# Designing a minibinder against a DUF5071 domain-containing protein

The target is a DUF5071 domain-containing protein from the Bacteroidota/Chlorobiota group.

Target sequence: MVGDRKIDLEALLPKDKHDLETAESLKNYSYSEIKNIIPELLEWVQDMNWPVSVPIADYLISIFEHLSSYFIEILKGEDQIWKFYCLHIIKDSRKPLGPVLFSEIERIAKNPTFGEKENDLHHIAMEIVNEGYEEET

Starting binder: MKVKVIWKSENSASVIVEHEGKTIKGEAKLNKIENLRRYQVQPSPEIENLEADKKKLYFLISKAVNKLMEEGKGKNPGASHVEEL

Computed backbone of the complex, before any changes:
């Protein structure tokens, strides 16, 4: 079997918000090696003021093409602050979004829920939508 | 919760938090993250010790700081911005 080496996936999760060494080590692993901990890594970007959130976000951007369904699930959820930071990661990735993820972001931009509007998600979502149009022209 | 951020320098801001009838004044250290085009904020102990939802508190401070920077107002000491939830 490909990748028969034992990777202790739990050991790849930061032990706390200051465990930069563990977060920085993620770059040594491919998506296929660590895909089962992607949900846990996404939890570490709930607050981009946590020191570990930066190397984790950088890693997530490096594998962005695999993340659409994860982002869609978060954006359909109720944690508006987590969604806010995910939208910033999506924007800063400068990567293609695919139609389903773009459609969900467009919904937030144009028809935000009360919680999304109260937390200003529609503003960053509209920036993403507008940047997409510019790239197509 | 209501947060006012007042720009002091490229790496510091004054912070005023109004929460549940209390007003707490403090500072935040600012750390620019170039690849994400955002600032991380490290509030002073007066702010960190406030009994409040820390995720929301840090979110409002961070949003105010980054809004000032996006609008170019962070080059003017004393410029301020208010965020509220």
């Amino acid at each position: 079997m490909v990748g028969d080496r034992k990777i202790d996936l739990e050991a790849l999760l930061p032990k706390d918000k200051h465990d930069l060494e563990t977060a920085e080590s993620l770059k040594n692993y491919s998506y296929s090696e660590i895909k089962n901990i992607i949900p846990e890594l996404l939890e570490w970007v709930q607050d981009m003021n946590w020191p570990v959130s930066v190397p984790i976000a950088d890693y997530l951007i490096s594998i962005f093409e695999h993340l659409s369904s994860y982002f869609i699930e978060i954006l359909k959820g109720e944690d508006q602050i987590w969604k806010f930071y995910c939208l910033h990661i999506i924007k800063d990735s400068r990567k293609p979004l695919g139609p389903v993820l773009f459609s969900e972001i467009e919904r937030i931009a144009k028809n935000p829920t009360f919680g999304e509007k109260e937390n200003d998600l529609h503003h960053i979502a509209m920036e993403i939508v507008n940047e997409g149009y510019e790239e197509e022209t | 919760m209501k947060v006012k951020v007042i720009w002091k320098s490229e790496n510091s801001a004054s912070v005023i938090v109004e929460h549940e009838g209390k007003t707490i004044k403090g500072e935040a250290k600012l750390n620019k993250i170039e690849n994400l085009r955002r600032y991380q904020v490290q509030p002073s102990p007066e702010i960190e010790n406030l009994e409040a939802d820390k995720k929301k508190l840090y979110f409002l401070i961070s949003k105010a700081v980054n809004k000032l920077m996006e609008e170019g107002k962070g080059k003017n000491p004393g410029a301020s911005h208010v965020e509220e939830l």

All structures and binding outcomes here are computed predictions, untested by experiment.

## Helix 2 and the neighbouring strands and loop

What does the binder mutation K55Y do? It is predicted to diminish binding sharply, so the starting design remains the reference, the best design so far. Binder K55 hydrogen-bonds to target Q46, forms a salt bridge with D79 and rests against I81. The variant cannot be placed reliably on the target, suggesting that an uncharged ring is a poor substitute for lysine's flexible chain and positive tip.

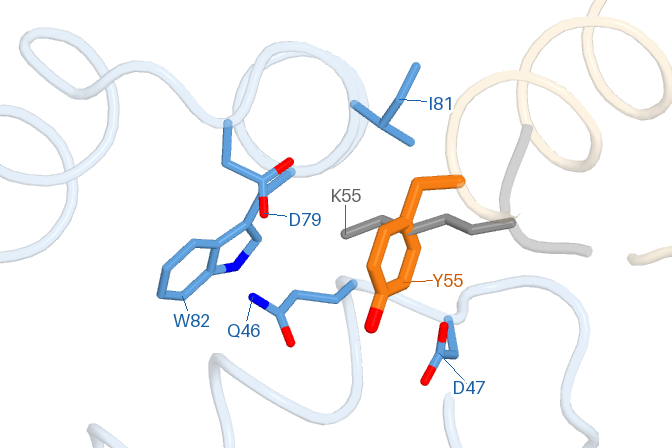
K55Y near target Q46, D79 and I81, with the old side chain gray, the new one orange and target residues blue. Here and below, any dashes link polar atoms that lie close in one sampled model; the text follows the consensus of the predictions, so the two can differ.

How do Q40A, F59H and L85V fare together? They come out behind in the prediction and are dropped. In the reference, binder Q40 hydrogen-bonds to the target backbone at M48 and W50, binder F59 lies against target I81, F84 and N119, and binder L85 meets target E118. The variant's placement is uncertain, but smaller or more polar side chains could weaken any of these contacts.

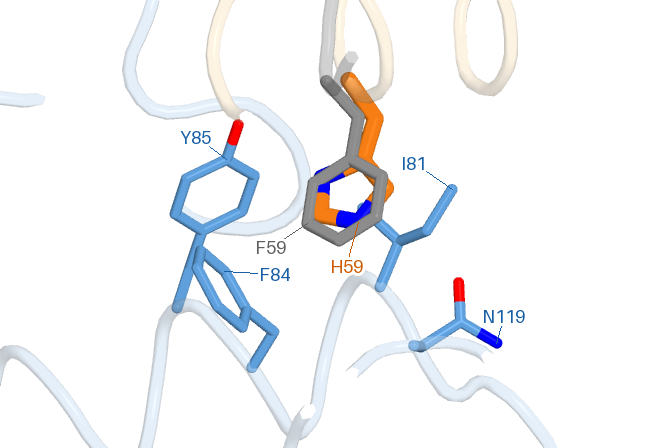
F59H beside target I81, F84, Y85 and N119.

What about R37D, R38H and F59I? The predicted effect is strongly negative, and the reference stands. Binder R37 forms a salt bridge with target D92, while binder R38 hydrogen-bonds to target H88. Aspartate might repel D92, and isoleucine might cover less surface than the F59 ring, but there is no dependable model of the complex to confirm either idea.

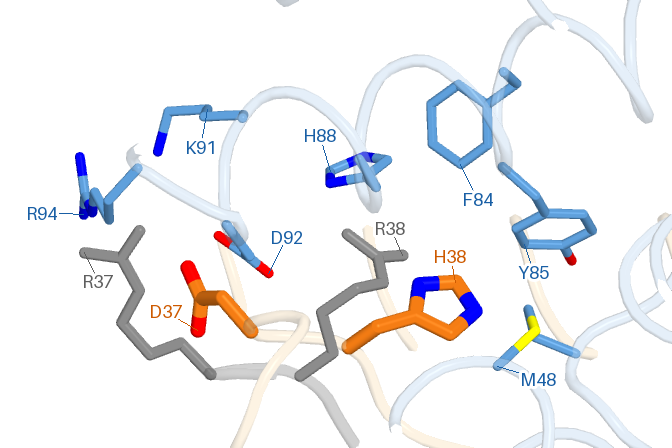
R38H and R37D near target H88, K91, D92 and R94.

What happens when helix 2 takes Y58E, F59A and K63Q? This variant is expected to hurt binding badly and is discarded. It removes the binder rings lying against target N49 and the I81/F84 patch, along with the charge that pairs binder K63 with target D120. Any of these losses could matter, and the new contacts remain unresolved.

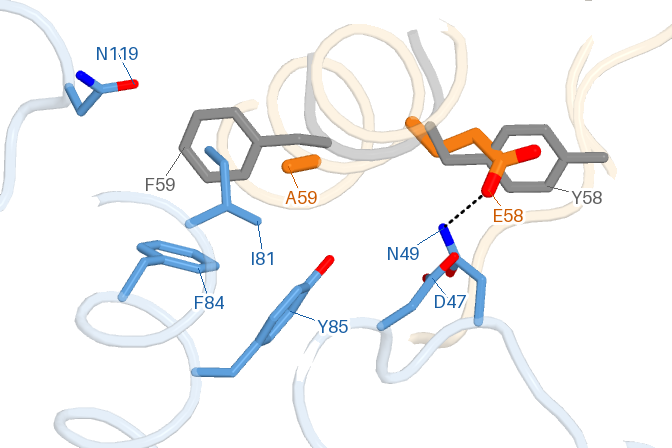
F59A and Y58E facing target N49, I81, F84 and N119.

Do N35E, Q42I and K56Q make a difference? The prediction is essentially unchanged, so the reference stays. Binder position 35 trades a hydrogen bond to target D58 for a like charge beside it, while I42 makes no lasting contact. Binder Q56 and L36 settle against target I81 and M48, respectively, perhaps offsetting the repulsion.

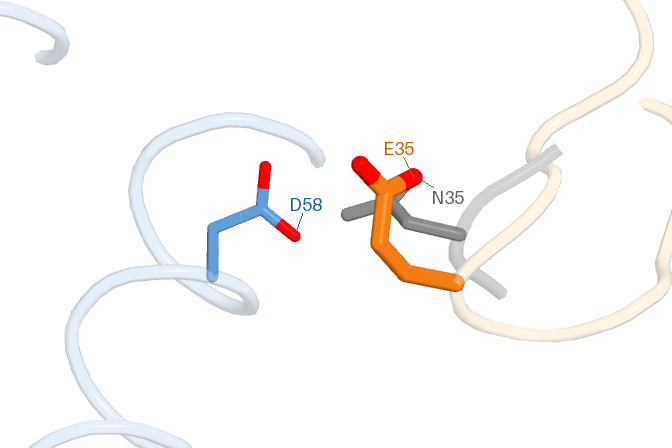
N35E next to target D58.

## Strand 4 and helix 2

Where do Q40F, V41A and K55Y leave the design? Far behind in the prediction, and none is kept. Binder Q40 and V41 normally hold the target loop around N49 through side-chain and backbone hydrogen bonds, respectively. Phenylalanine cannot supply glutamine's bonds, but no trustworthy arrangement emerges, and K55Y alone already causes a large setback.

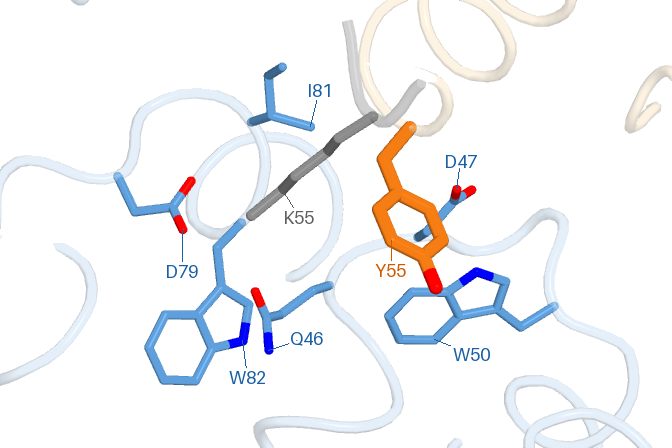
K55Y near target Q46, D79 and I81, with the variant laid onto the earlier design's pose.

What follows from Q40Y, K56P and F59S? The modelled interface deteriorates severely, leaving the reference in place. Binder K56 only grazes target I81, but proline could distort helix 2. The binder also loses Q40's amide and F59's hydrophobic ring. With the variant's orientation in doubt, these remain possible causes.

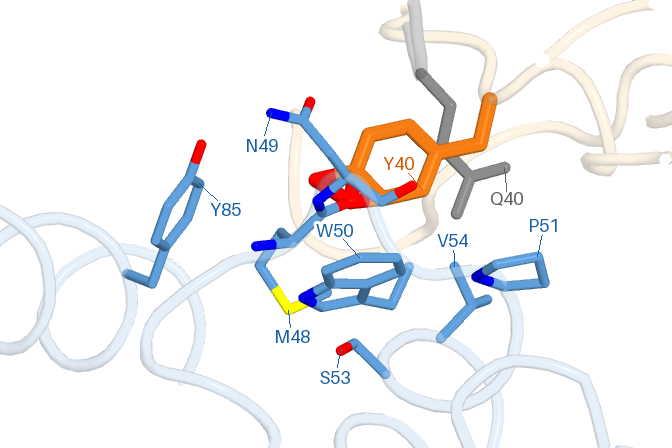
Q40Y beside target M48, N49, W50 and P51.

## The loop before strand 4 and its neighbours

How does the binder respond to K29I, N35I and L36V? The mutations are predicted to boost binding, and all enter the new reference. Binder I35 replaces a hydrogen bond to target D58 with packing against A57, D58 and I61. Binder V36 nestles against target M48 and H88, whereas leucine made only glancing contacts. Binder R38 loses its hydrogen bond to target H88 but reaches F84, and binder I29 has no steady partner. Better nonpolar packing in the loop is a plausible cause, though no mutation is isolated.

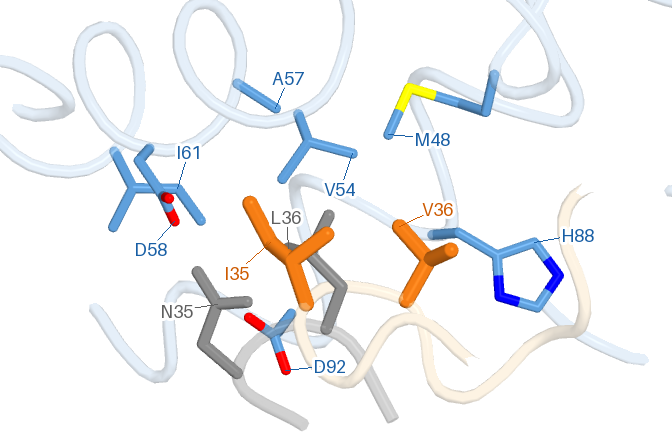
N35I and L36V among target M48, A57, D58, I61 and H88.

What comes of adding V36F, V41L and K55L? The predicted effect is heavily negative, and they are set aside. Phenylalanine may crowd the space beside target M48 and H88, and leucine at binder position 55 cannot form the salt bridge to target D79. The model settles on no reliable complex in which to check this.

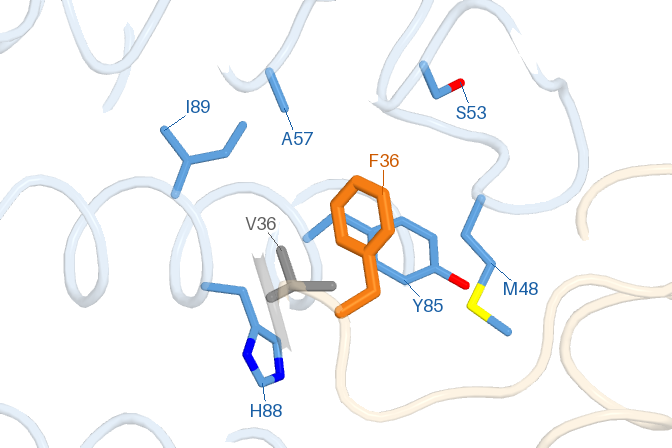
V36F near target M48, Y85, H88 and I89.

And V36I, Q40K and S62A? The modelled interface deteriorates, so the reference holds. Binder I36 adds contact with target I89, and binder A62, like the serine, only brushes target N49 and Y85. Binder K40 still touches target N49 but lacks glutamine's hydrogen bond to the M48 backbone. That loss may outweigh the added packing, although contacts also shift elsewhere.

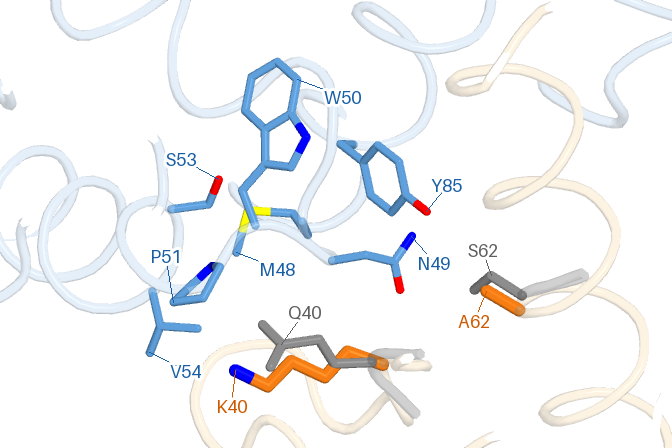
Q40K and S62A around target M48, N49, W50 and Y85.

What does the charge reversal K63E do alone? It is expected to hurt binding and is not retained. The salt bridge from binder K63 to target D120 gives way to neighbouring negative charges. Binder E63 touches target F84, and binder K67 takes over pairing with D120, but this apparently fails to compensate.

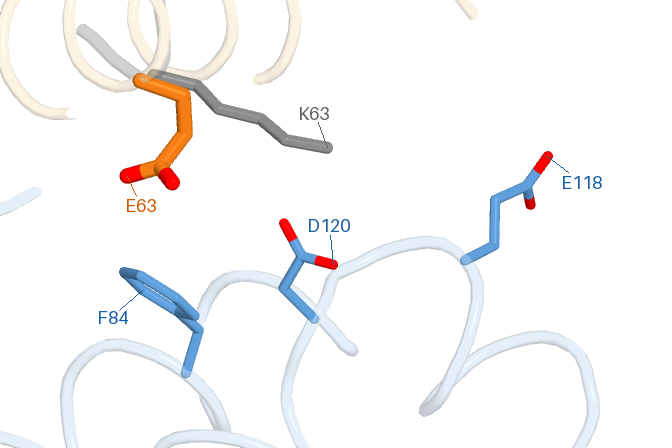
K63E beside target F84, E118 and D120.

How do I35Y, Q40L and F59S compare with the reference? They fall far behind in the prediction and go no further. Tyrosine may be too bulky beside target A57 and I61, leucine cannot reproduce glutamine's hydrogen bond, and serine offers little to target I81, F84 and Y85. The variant's docking is too uncertain to distinguish these explanations.

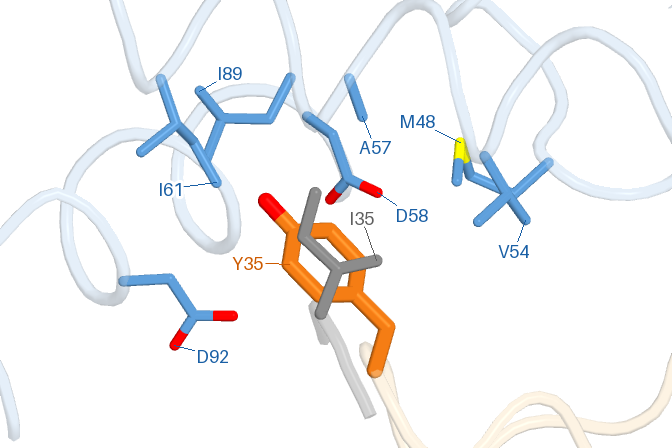
I35Y near target V54, A57, D58 and I61.

What is the effect of R38M, V41I and K75G? The modelled interface improves, making this variant the reference. Binder M38 keeps arginine's contacts with target F84 and H88 and adds Y85, suggesting that a flexible, nonpolar chain suits these rings. Binder I41 preserves the backbone hydrogen bond to target N49, while position 75 has no stable target contact before or after. The backbone of binder R37 also gains a hydrogen bond to target D92. Credit belongs to the set as a whole.

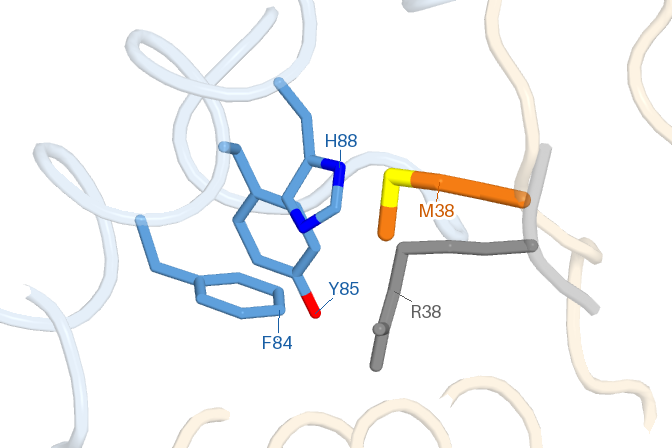
R38M against target F84, Y85 and H88.

Does moving a side-chain branch with I33L matter? The predicted effect is positive, and L33 joins the reference. Both isomers lie against target M48 and V54, so their own contacts do not explain the gain. Nearby, binder V36 exchanges packing against target I89 and D92 for M48 and H88, and gains a backbone hydrogen bond to D92. Leucine may let the loop sit more favorably.

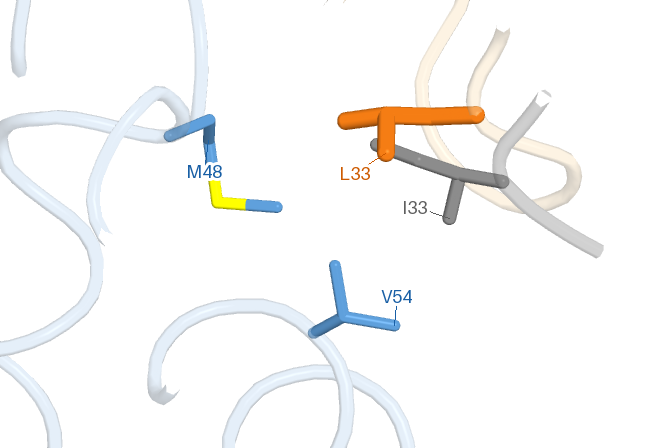
I33L beside target M48 and V54.

## Strand 4 and the surrounding contacts

What do V36T, Q40L and L85V bring? They are predicted to diminish binding greatly and are rejected. Binder T36 makes a backbone hydrogen bond to target H88 but gives up valine's packing and its bond to D92. Binder L40 touches target N49 and P51 without bonding to the M48 and W50 backbone, and binder V85 loses hold of target E118 and N119. These scattered losses probably add up.

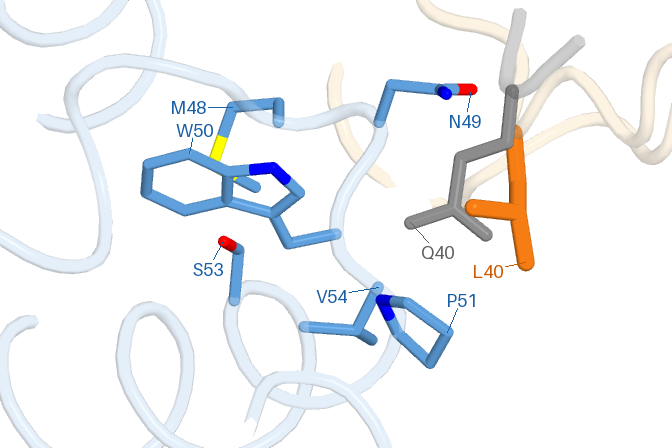
Q40L near target M48, N49, W50 and P51.

How does a variant with I35V, Q40E and K63E perform? It comes out far behind in the prediction, leaving the reference unchanged. Valine shortens the binder side chain facing target A57. Charged glutamate cannot donate hydrogen bonds as binder Q40 can, and K63E again removes a partner for target D120. These are chemical inferences, since the bound arrangement is unclear.

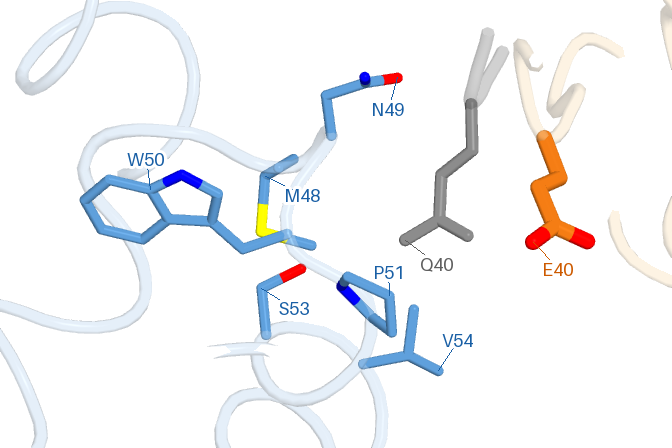
Q40E near target M48, N49 and W50, with the variant laid onto the earlier design's pose.

## The whole interface

The best design is the reference established by I33L, which also carries K29I, N35I, L36V, R38M, V41I and K75G. It comes out far ahead of the start in the prediction, with a confidently modelled interface.

Final binder: MKVKVIWKSENSASVIVEHEGKTIKGEAILNKLEIVRMYQIQPSPEIENLEADKKKLYFLISKAVNKLMEEGKGGNPGASHVEEL

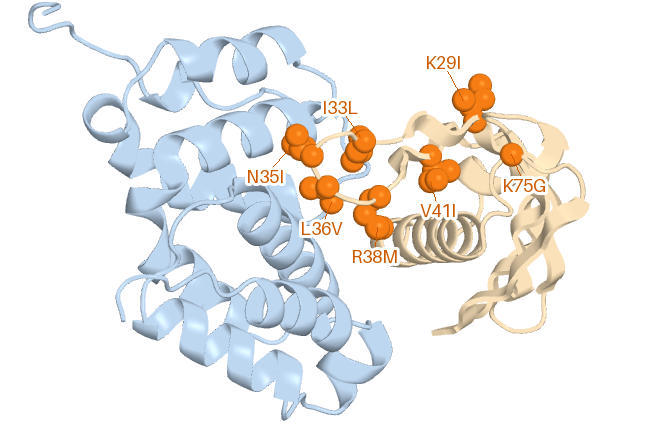
The final complex, with the target pale blue, the binder pale orange and side chains that differ from the start as orange spheres.

The predictions favor lysine at binder positions 55 and 63, opposite target D79 and D120, and leucine over isoleucine at 33, against target M48 and V54. Single mutations support each of these choices.

The other preferences are inferred from combined mutations. In the binder loop, the predictions favor nonpolar side chains: I35 against target A57, compact V36 against target M48 and H88, and M38 against target F84 and Y85. Binder Q40 supplies an amide for the target backbone at M48 and W50, while valine or isoleucine at 41 maintains the backbone bond to target N49. Binder Y58 and F59 present rings to target N49 and the I81/F84/Y85 patch, respectively, and binder L85 reaches target E118 and N119.

The predictions argue most directly against tyrosine at binder position 55 and a negative charge at 63. Every variant replacing Q40 or F59 also falls behind, as do those shortening L85 or putting a ring at 35 or 36, though always alongside other mutations. The favored approach is to preserve the polar anchors and aromatic contacts while adjusting the loop's nonpolar fit.